# Designing a nanobody against a CRAL-TRIO domain-containing protein

Target, a CRAL-TRIO domain-containing protein from Euteleostomi: MEGLCGDDNSGRKVITFSCCRMPPSHQLNHTRLLEYLKYTLDQYVENDYTVVYFHYGLKSLNKPSLKWLQTAYKEFDRKYKKNLKALYVVHPTNFIKILWNIFKPLISHKFGKKITYLNYLSDLREHLKYDQLNIPQEVIRYHSGFS

Starting nanobody, numbered sequentially along the chain: QVQLVESGGGLVQAGGSLRLSCAVSGRNADKLVIGWFRQAPGKEREFVAGINLFIDLTYVADSAKGRFTISRDNAKNSVYLQMDSLKPEDTALYYCAAARPSLFIGPPPESQYDYWGQGTQVTVSS

Predicted starting complex, target first:
Amino acid sequence: MEGLCGDDNSGRKVITFSCCRMPPSHQLNHTRLLEYLKYTLDQYVENDYTVVYFHYGLKSLNKPSLKWLQTAYKEFDRKYKKNLKALYVVHPTNFIKILWNIFKPLISHKFGKKITYLNYLSDLREHLKYDQLNIPQEVIRYHSGFS
Amino acid sequence: QVQLVESGGGLVQAGGSLRLSCAVSGRNADKLVIGWFRQAPGKEREFVAGINLFIDLTYVADSAKGRFTISRDNAKNSVYLQMDSLKPEDTALYYCAAARPSLFIGPPPESQYDYWGQGTQVTVSS
């Protein structure tokens, strides 16, 4: 199960999402993608859960539209937002931080406190069982800073 | 319970074409991830092409890229593998397999395909 990767340090299930594994946007039916995400996540979000988001690999070719992101935020059931206890954004860029600032007035203050930016993969060890994560090789190579 | 029935295999000359069919039935069949795999004698089974029926996302292995196309017929709930420009090295037993949807939207690893057809033989002669 590539999206479900072990437990955090509080015993909550960890779901991973990796931008480098996203196909180009023109290959996706984005309405069906939202339905797919709801269908696949529903069983995992009935209890408290943690998300690790690997931002590396997001490109203009595979990035979602702002309209789709707004629709997704509105379409997800309250339980998805309530039961999310932590969102770790790994290797953030200025783009994702700017995006957060655009959505910040539309998002509750309580939800915003769940987001943590991590610049180093090793920082995950403070929060979850790092050895249980299925980190994409591309993310590992990016982290190492190829000489 | 999910059932997969392959058809369309046969003997064809090099450079020719065949169209394999996989009839998919069972609970939530329209939400499955379907993969075509092949196994030549003495070789390990390998992924050829696949389609996530839920999101209409297709995948093609590098060895088949440009020659094989995967598609679906929603009315019949069938998946097709169109094989063009066939070569003798494409000779194999071709399997249709199904996996349940997961959070990973890429092609599932072979171990995640829980349902398998019985296979259909494709033989490409020179």

All structures and binding outcomes here are computed predictions, not measurements.

## Design 1: N28A + F54I

For N28A + F54I, the predicted binding verdict is strongly unfavorable. In the starting binder, Asn28 of CDR1 only grazes target Tyr39, whereas Phe54 of CDR2 lies against the helix bearing Glu35, Tyr36 and Tyr39 and hydrogen-bonds to Arg32 through backbone. The variant has no reliable pose. Losing the broad aromatic ring is the likelier cause, although the replacements are not separated. The starting design remains the running best.

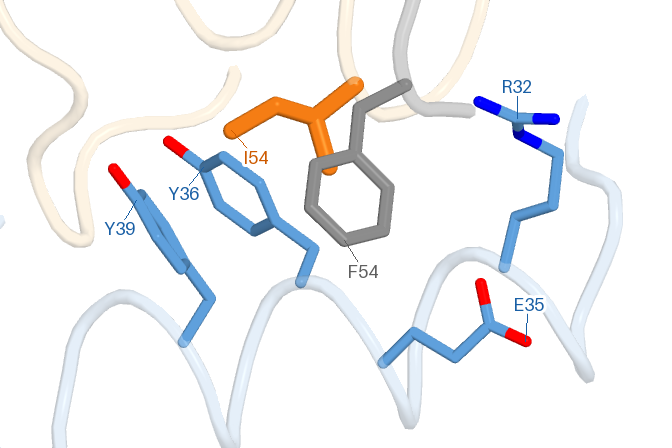
F54I beside target Arg32, Glu35, Tyr36 and Tyr39, with the old side chain gray, the new one orange and target residues blue. These views use one predicted model apiece and draw its polar contacts as dashes; the text counts only contacts that most of the models share.

## Design 2: L103N + I105L

L103N + I105L seems to enhance predicted affinity. In CDR3, Leu103 rests against target Gly3, Ile15, Thr40, Leu41 and Tyr44. Asn103 keeps Leu41, meets Phe17 and hydrogen-bonds to the backbone of Thr16, in a strand. Leu105 retains the isoleucine's contacts with target Met22, Pro23 and Tyr36 and adds Leu33. Either the polar anchor or the better hydrophobic fit could account for the gain. Both are carried forward in the new running best.

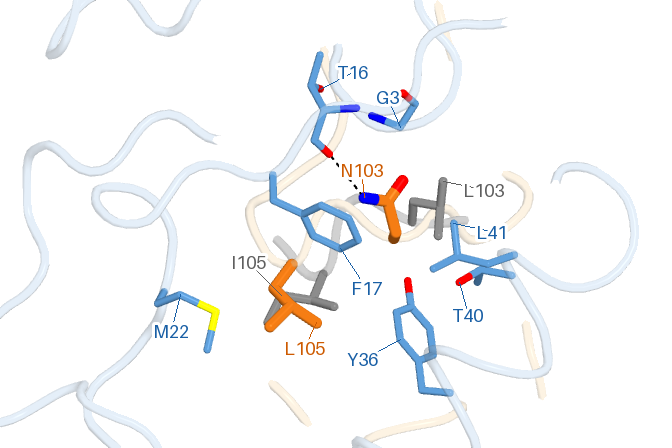
L103N + I105L with target Thr16, Phe17, Met22, Tyr36 and Leu41.

## Design 3: L57F + P101T + Q112Y

If you make L57F + P101T + Q112Y, predicted binding falls sharply. In the running best, Leu57 of CDR2 touches target Pro23 and Leu28, while in CDR3 Pro101 sits against Tyr36, Tyr39 and Thr40 and Gln112 meets Met1. The variant cannot be placed with confidence. The larger rings may crowd the interface, or threonine may loosen a loop that proline stiffens. None is kept.

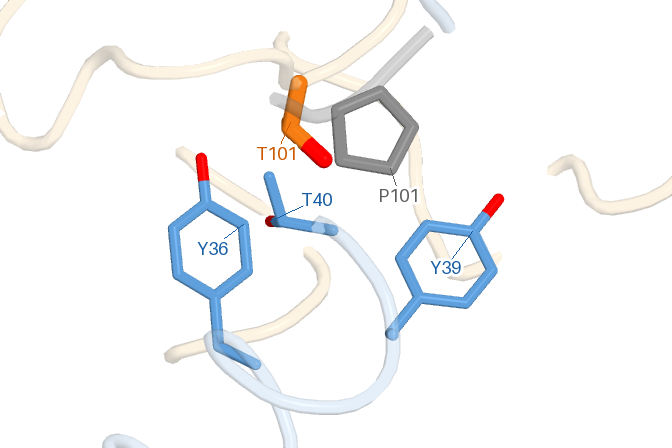
P101T with target Tyr36, Tyr39 and Thr40.

## Design 4: P101I + S102G

Swap in P101I + S102G and the nanobody is expected to be a weaker binder. Ile101 touches the same target residues as proline, but Gly102 loses serine's backbone hydrogen bond with Tyr36 and only brushes that residue and Glu2. The binder's Phe104 picks up a backbone bond to Tyr36, while Asn103 leaves target Leu41. Exchanging proline and introducing glycine plausibly makes CDR3 too flexible. The running best stands.

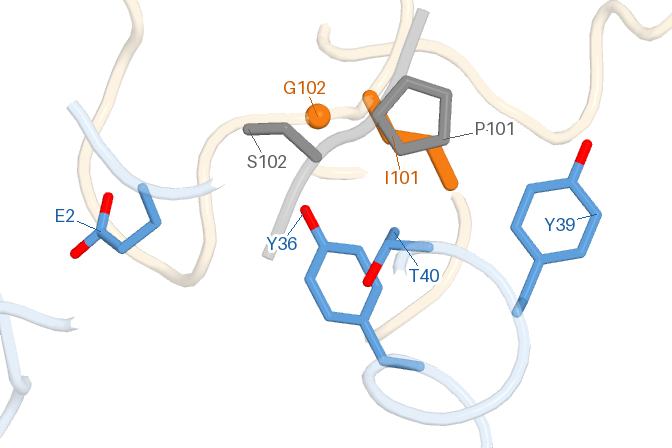
P101I + S102G with target Glu2, Tyr36, Tyr39 and Thr40.

## Design 5: F54D + N103H

Looking at F54D + N103H, the computed verdict is much weaker binding, with no dependable pose. Aspartate removes the Phe54 ring from the target helix and brings negative charge to a site beside Glu35. Histidine is bulkier than Asn103 and may be unable to reproduce its bond to the target's Thr16 backbone. Either could be responsible, and both are discarded.

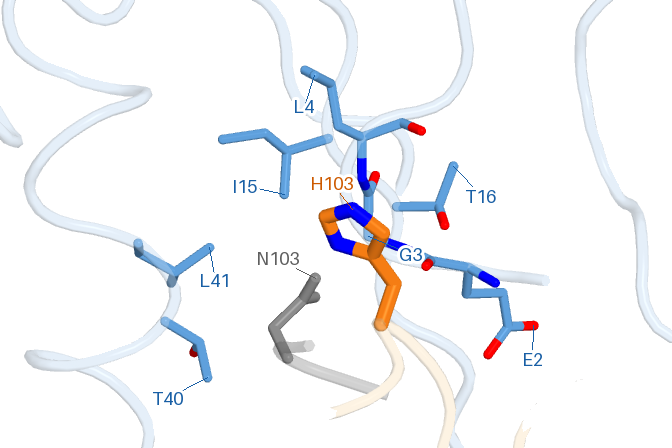
N103H, overlaid on the earlier design's pose, near target Ile15, Thr16, Thr40 and Leu41.

## Design 6: F54D + P101F

F54D + P101F is predicted to diminish affinity greatly. The binder's Phe54 and Pro101 both lean on target Tyr36 and Tyr39, so this pair disturbs the same helical face from two loops, and no convincing pose emerges. Asp54 again accompanies a large loss, but a bulky ring in place of the compact proline could also be damaging. The running best is unchanged.

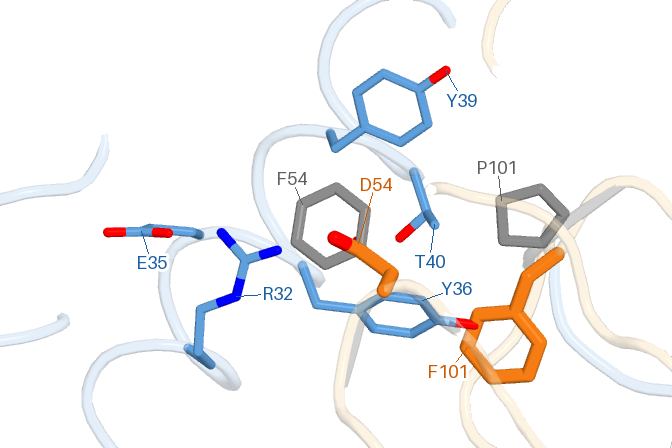
F54D + P101F, overlaid on the earlier design's pose, with target Arg32, Glu35, Tyr36, Tyr39 and Thr40.

## Design 7: K31P + F54I + N103K

With K31P + F54I + N103K, modelled binding drops steeply, and the pose is uncertain. Proline removes the CDR1 lysine that lies against target Tyr39, isoleucine removes the Phe54 ring, and a long, charged lysine replaces the short amide bonded to target Thr16. The recurring losses suggest that Phe54 matters, though it never changes alone. All are set aside.

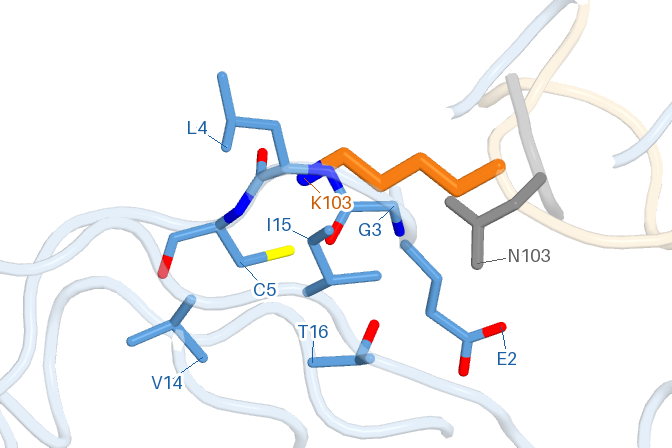
N103K, overlaid on the earlier design's pose, near target Glu2, Gly3, Leu4, Ile15 and Thr16.

## Design 8: N52I + S102H

Swap in N52I + S102H and the nanobody is predicted to bind about as well as the running best. In CDR2, Ile52 still touches target Tyr36 but cannot make asparagine's hydrogen bond. His102 preserves the backbone bond with Tyr36 and reaches Leu4. Elsewhere, binder Phe104 gains target Asn134, while Phe54, Pro101 and Leu105 lose Tyr39, Thr40 and Met22, respectively. Gains and losses apparently cancel, and the pair is not adopted.

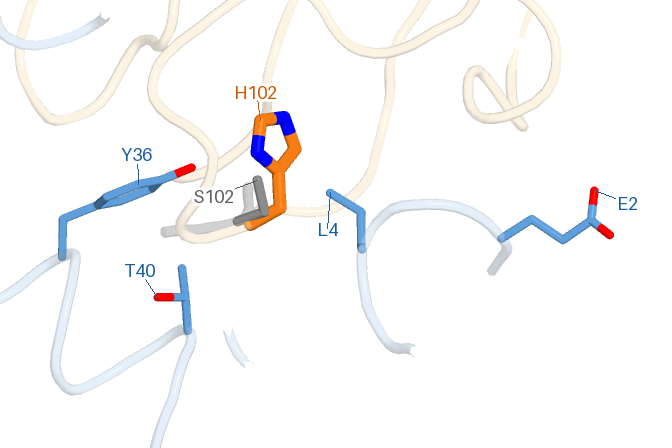
S102H with target Glu2, Leu4, Tyr36 and Thr40.

## Design 9: N52P + S102T + L105A

For N52P + S102T + L105A, the predicted verdict is highly unfavorable, and no credible pose is found. The binder's Asn52, Ser102 and Leu105 all engage target Tyr36. Proline may distort CDR2, threonine adds a branch next to the CDR3 backbone, and alanine is probably too small to cover the hydrophobic patch of Met22, Pro23 and Leu33. Their effects cannot be separated, and none is retained.

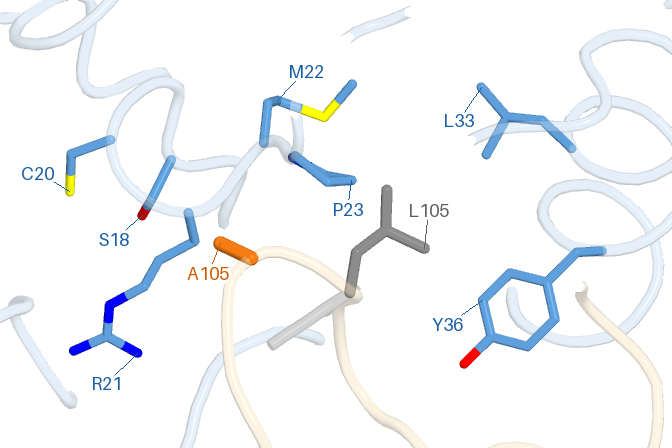
L105A, overlaid on the earlier design's pose, with target Met22, Pro23, Leu33 and Tyr36.

## Design 10: I55M + F104M

I55M + F104M appears to raise affinity in the prediction. Met55 in CDR2 touches target Arg32, Leu33 and Tyr36, just as isoleucine does. The visible difference is in CDR3, where Phe104 contacts only target Glu2 but Met104 lies against Ser18 and Arg21. A flexible side chain may fit this surface better than a rigid ring, though Met55 could also contribute. This design becomes the running best.

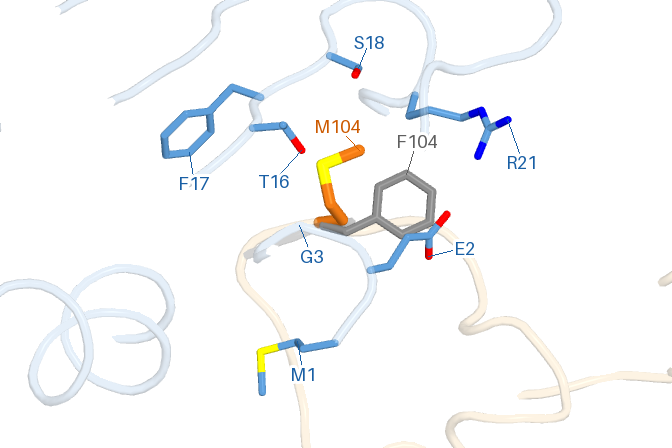
F104M with target Glu2, Ser18 and Arg21.

## Design 11: K31E + S102F + N103L

If you make K31E + S102F + N103L, expected binding goes down sharply. Glu31 keeps lysine's contact with target Tyr39 and adds a hydrogen bond. Phe102 spreads over target Gly3, Leu4, Ile15, Thr40, Leu41 and Tyr44, and Leu103 meets Phe17, Tyr36, Leu37, Thr40 and Leu41.

However, the bond to target Thr16 disappears, the backbone bond with Tyr36 passes from binder position 102 to Met104, and Pro101 leaves the helix. The added hydrophobic contact seems to come at the cost of the loop's seating. The running best stays.

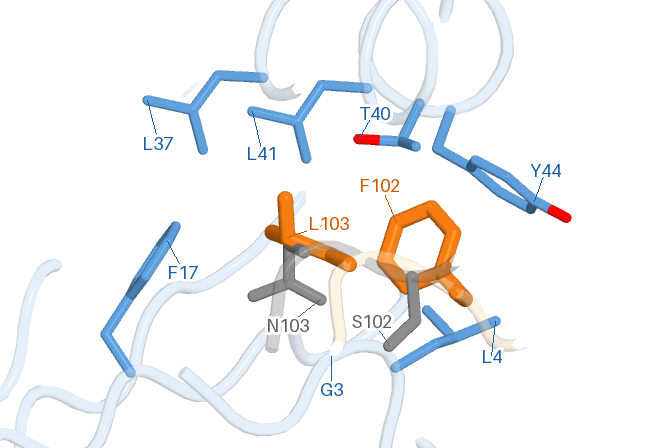
S102F + N103L with target Leu4, Phe17, Leu37, Thr40, Leu41 and Tyr44.

## Design 12: N52R + M55I + M104D

Swap in N52R + M55I + M104D and the result is a stronger predicted binder. Arg52 keeps the hydrogen bond to target Tyr36 and also lies against it. Position 55 returns to isoleucine with the same partners. Asp104 turns methionine's contact with target Arg21 into a salt bridge, despite sitting near the like-charged Glu2.

The binder's Gly106 gains a main-chain hydrogen bond with Arg21, and Asn28 bonds to Tyr39. Meanwhile, Phe54, Pro101 and Leu105 give up target Tyr39, Thr40 and Leu28, respectively. The polar network around Arg21 is a plausible, but not isolated, source of the gain. All three replacements enter the running best.

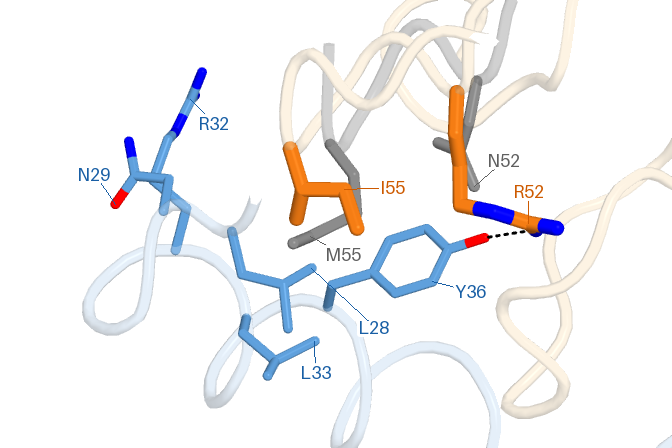
N52R + M55I with target Arg32, Leu33 and Tyr36.

## Design 13: L105I + G106P

Looking at L105I + G106P, the modelled verdict is a large loss of binding, with no trustworthy pose. Leu105 covers target Met22, Pro23, Leu33 and Tyr36, and Gly106 pairs with the Arg21 backbone. Since the starting design accommodates Ile105, proline is the stronger suspect: it lacks a backbone NH and cannot adopt many of glycine's conformations. Neither is kept.

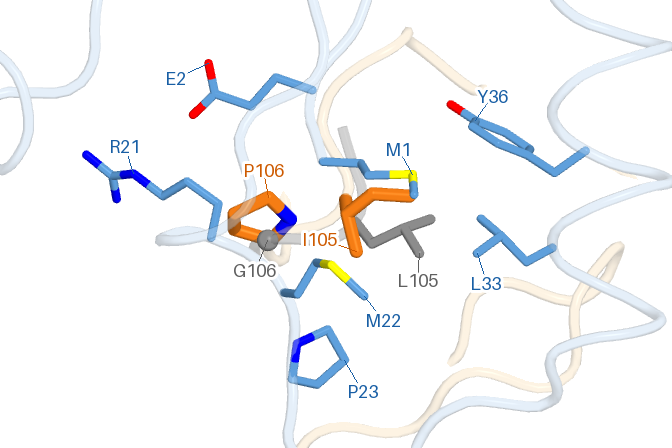
L105I + G106P with target Arg21, Met22, Pro23, Leu33 and Tyr36.

## Design 14: V33R + G106S

V33R + G106S seems to reduce predicted affinity severely. In CDR1, Val33 only skims target Tyr36, and Arg33 merely brushes Tyr36 and Glu2. Ser106 touches target Arg21 but loses glycine's main-chain bond. Its neighbors suffer too: Pro107 loses its backbone bond to Arg21, and Leu105 leaves Tyr36. Even a small side chain may disturb this turn, although Arg33 could share the blame. The running best is retained.

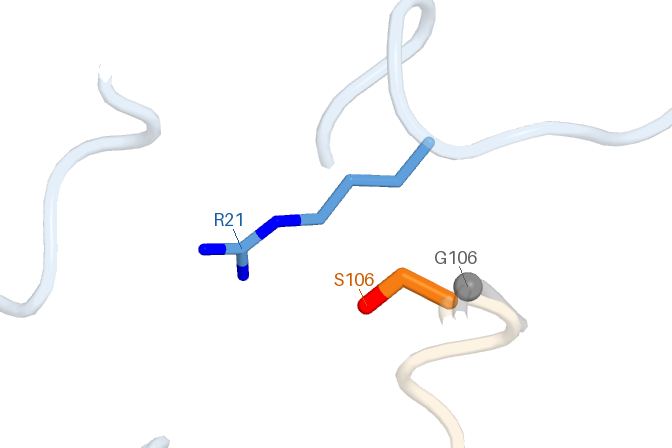
G106S with target Arg21.

## Design 15: D104F + P107L

If you make D104F + P107L, computed binding declines steeply and the pose shifts. Phe104 trades the salt bridge with target Arg21 for contacts with Gly3, Ile15, Phe17, Leu37, Thr40 and Leu41. Leu107 loses proline's backbone bond to Arg21 and finds no stable partner.

The binder's Ser102 switches its bond from target Tyr36 to Leu4, Asn103 loses Thr16, and Pro101 leaves Tyr39. Added contacts from Ile55 to Leu28 and Asn103 to Glu2 apparently cannot compensate for the displaced CDR3. The pair is rejected.

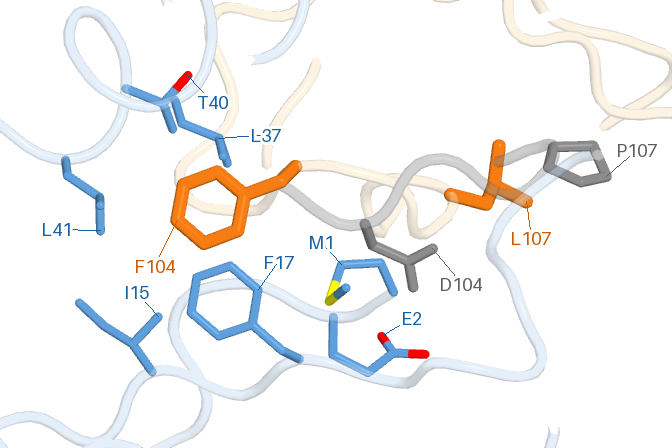
D104F + P107L with target Glu2, Ile15, Phe17, Leu37, Thr40 and Leu41.

## The overall best

Design 12 is the best overall. It differs from the start by N52R + L103N + F104D + I105L, has a confidently modelled interface and is predicted to bind far better.

Final sequence: QVQLVESGGGLVQAGGSLRLSCAVSGRNADKLVIGWFRQAPGKEREFVAGIRLFIDLTYVADSAKGRFTISRDNAKNSVYLQMDSLKPEDTALYYCAAARPSNDLGPPPESQYDYWGQGTQVTVSS

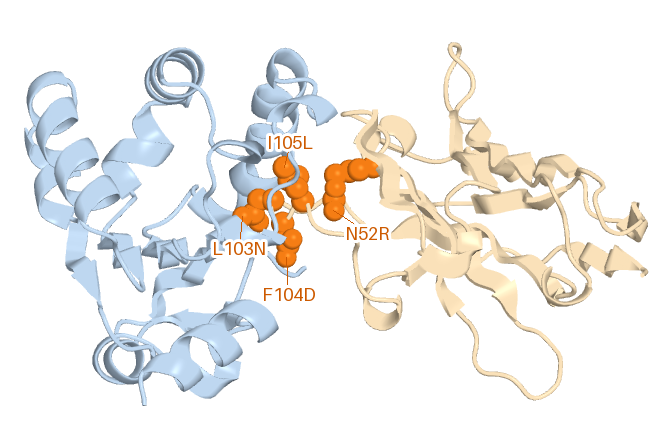
The final complex, with the target pale blue, the binder pale orange and side chains that differ from the start as orange spheres.

## What this target wants from a binder

The predictions favor close coverage of the target helix from Arg32 to Leu41, centered on Tyr36. On the binder, this means an aromatic ring at 54, a medium hydrophobic side chain at 55, proline at 101 and leucine at 105, which also covers target Met22 and Pro23. Arg52 and the backbone bond at 102 secure Tyr36, while Asn28 and Lys31 meet Tyr39 and Leu57 meets Pro23 and Leu28.

Beside that helix, they favor precise polar contacts: Asn103 for the target's Thr16 backbone, and Asp104, Gly106 and Pro107 for Arg21. Positions 52 and 55 appear comparatively tolerant.

Because the replacements come in groups, the cautions are inferences. The models disfavor removing the ring at 54, shrinking Leu105, replacing Pro101, Gly106 or Pro107, and adding hydrophobic bulk at 102 to 104 that displaces CDR3 from its hydrogen bonds.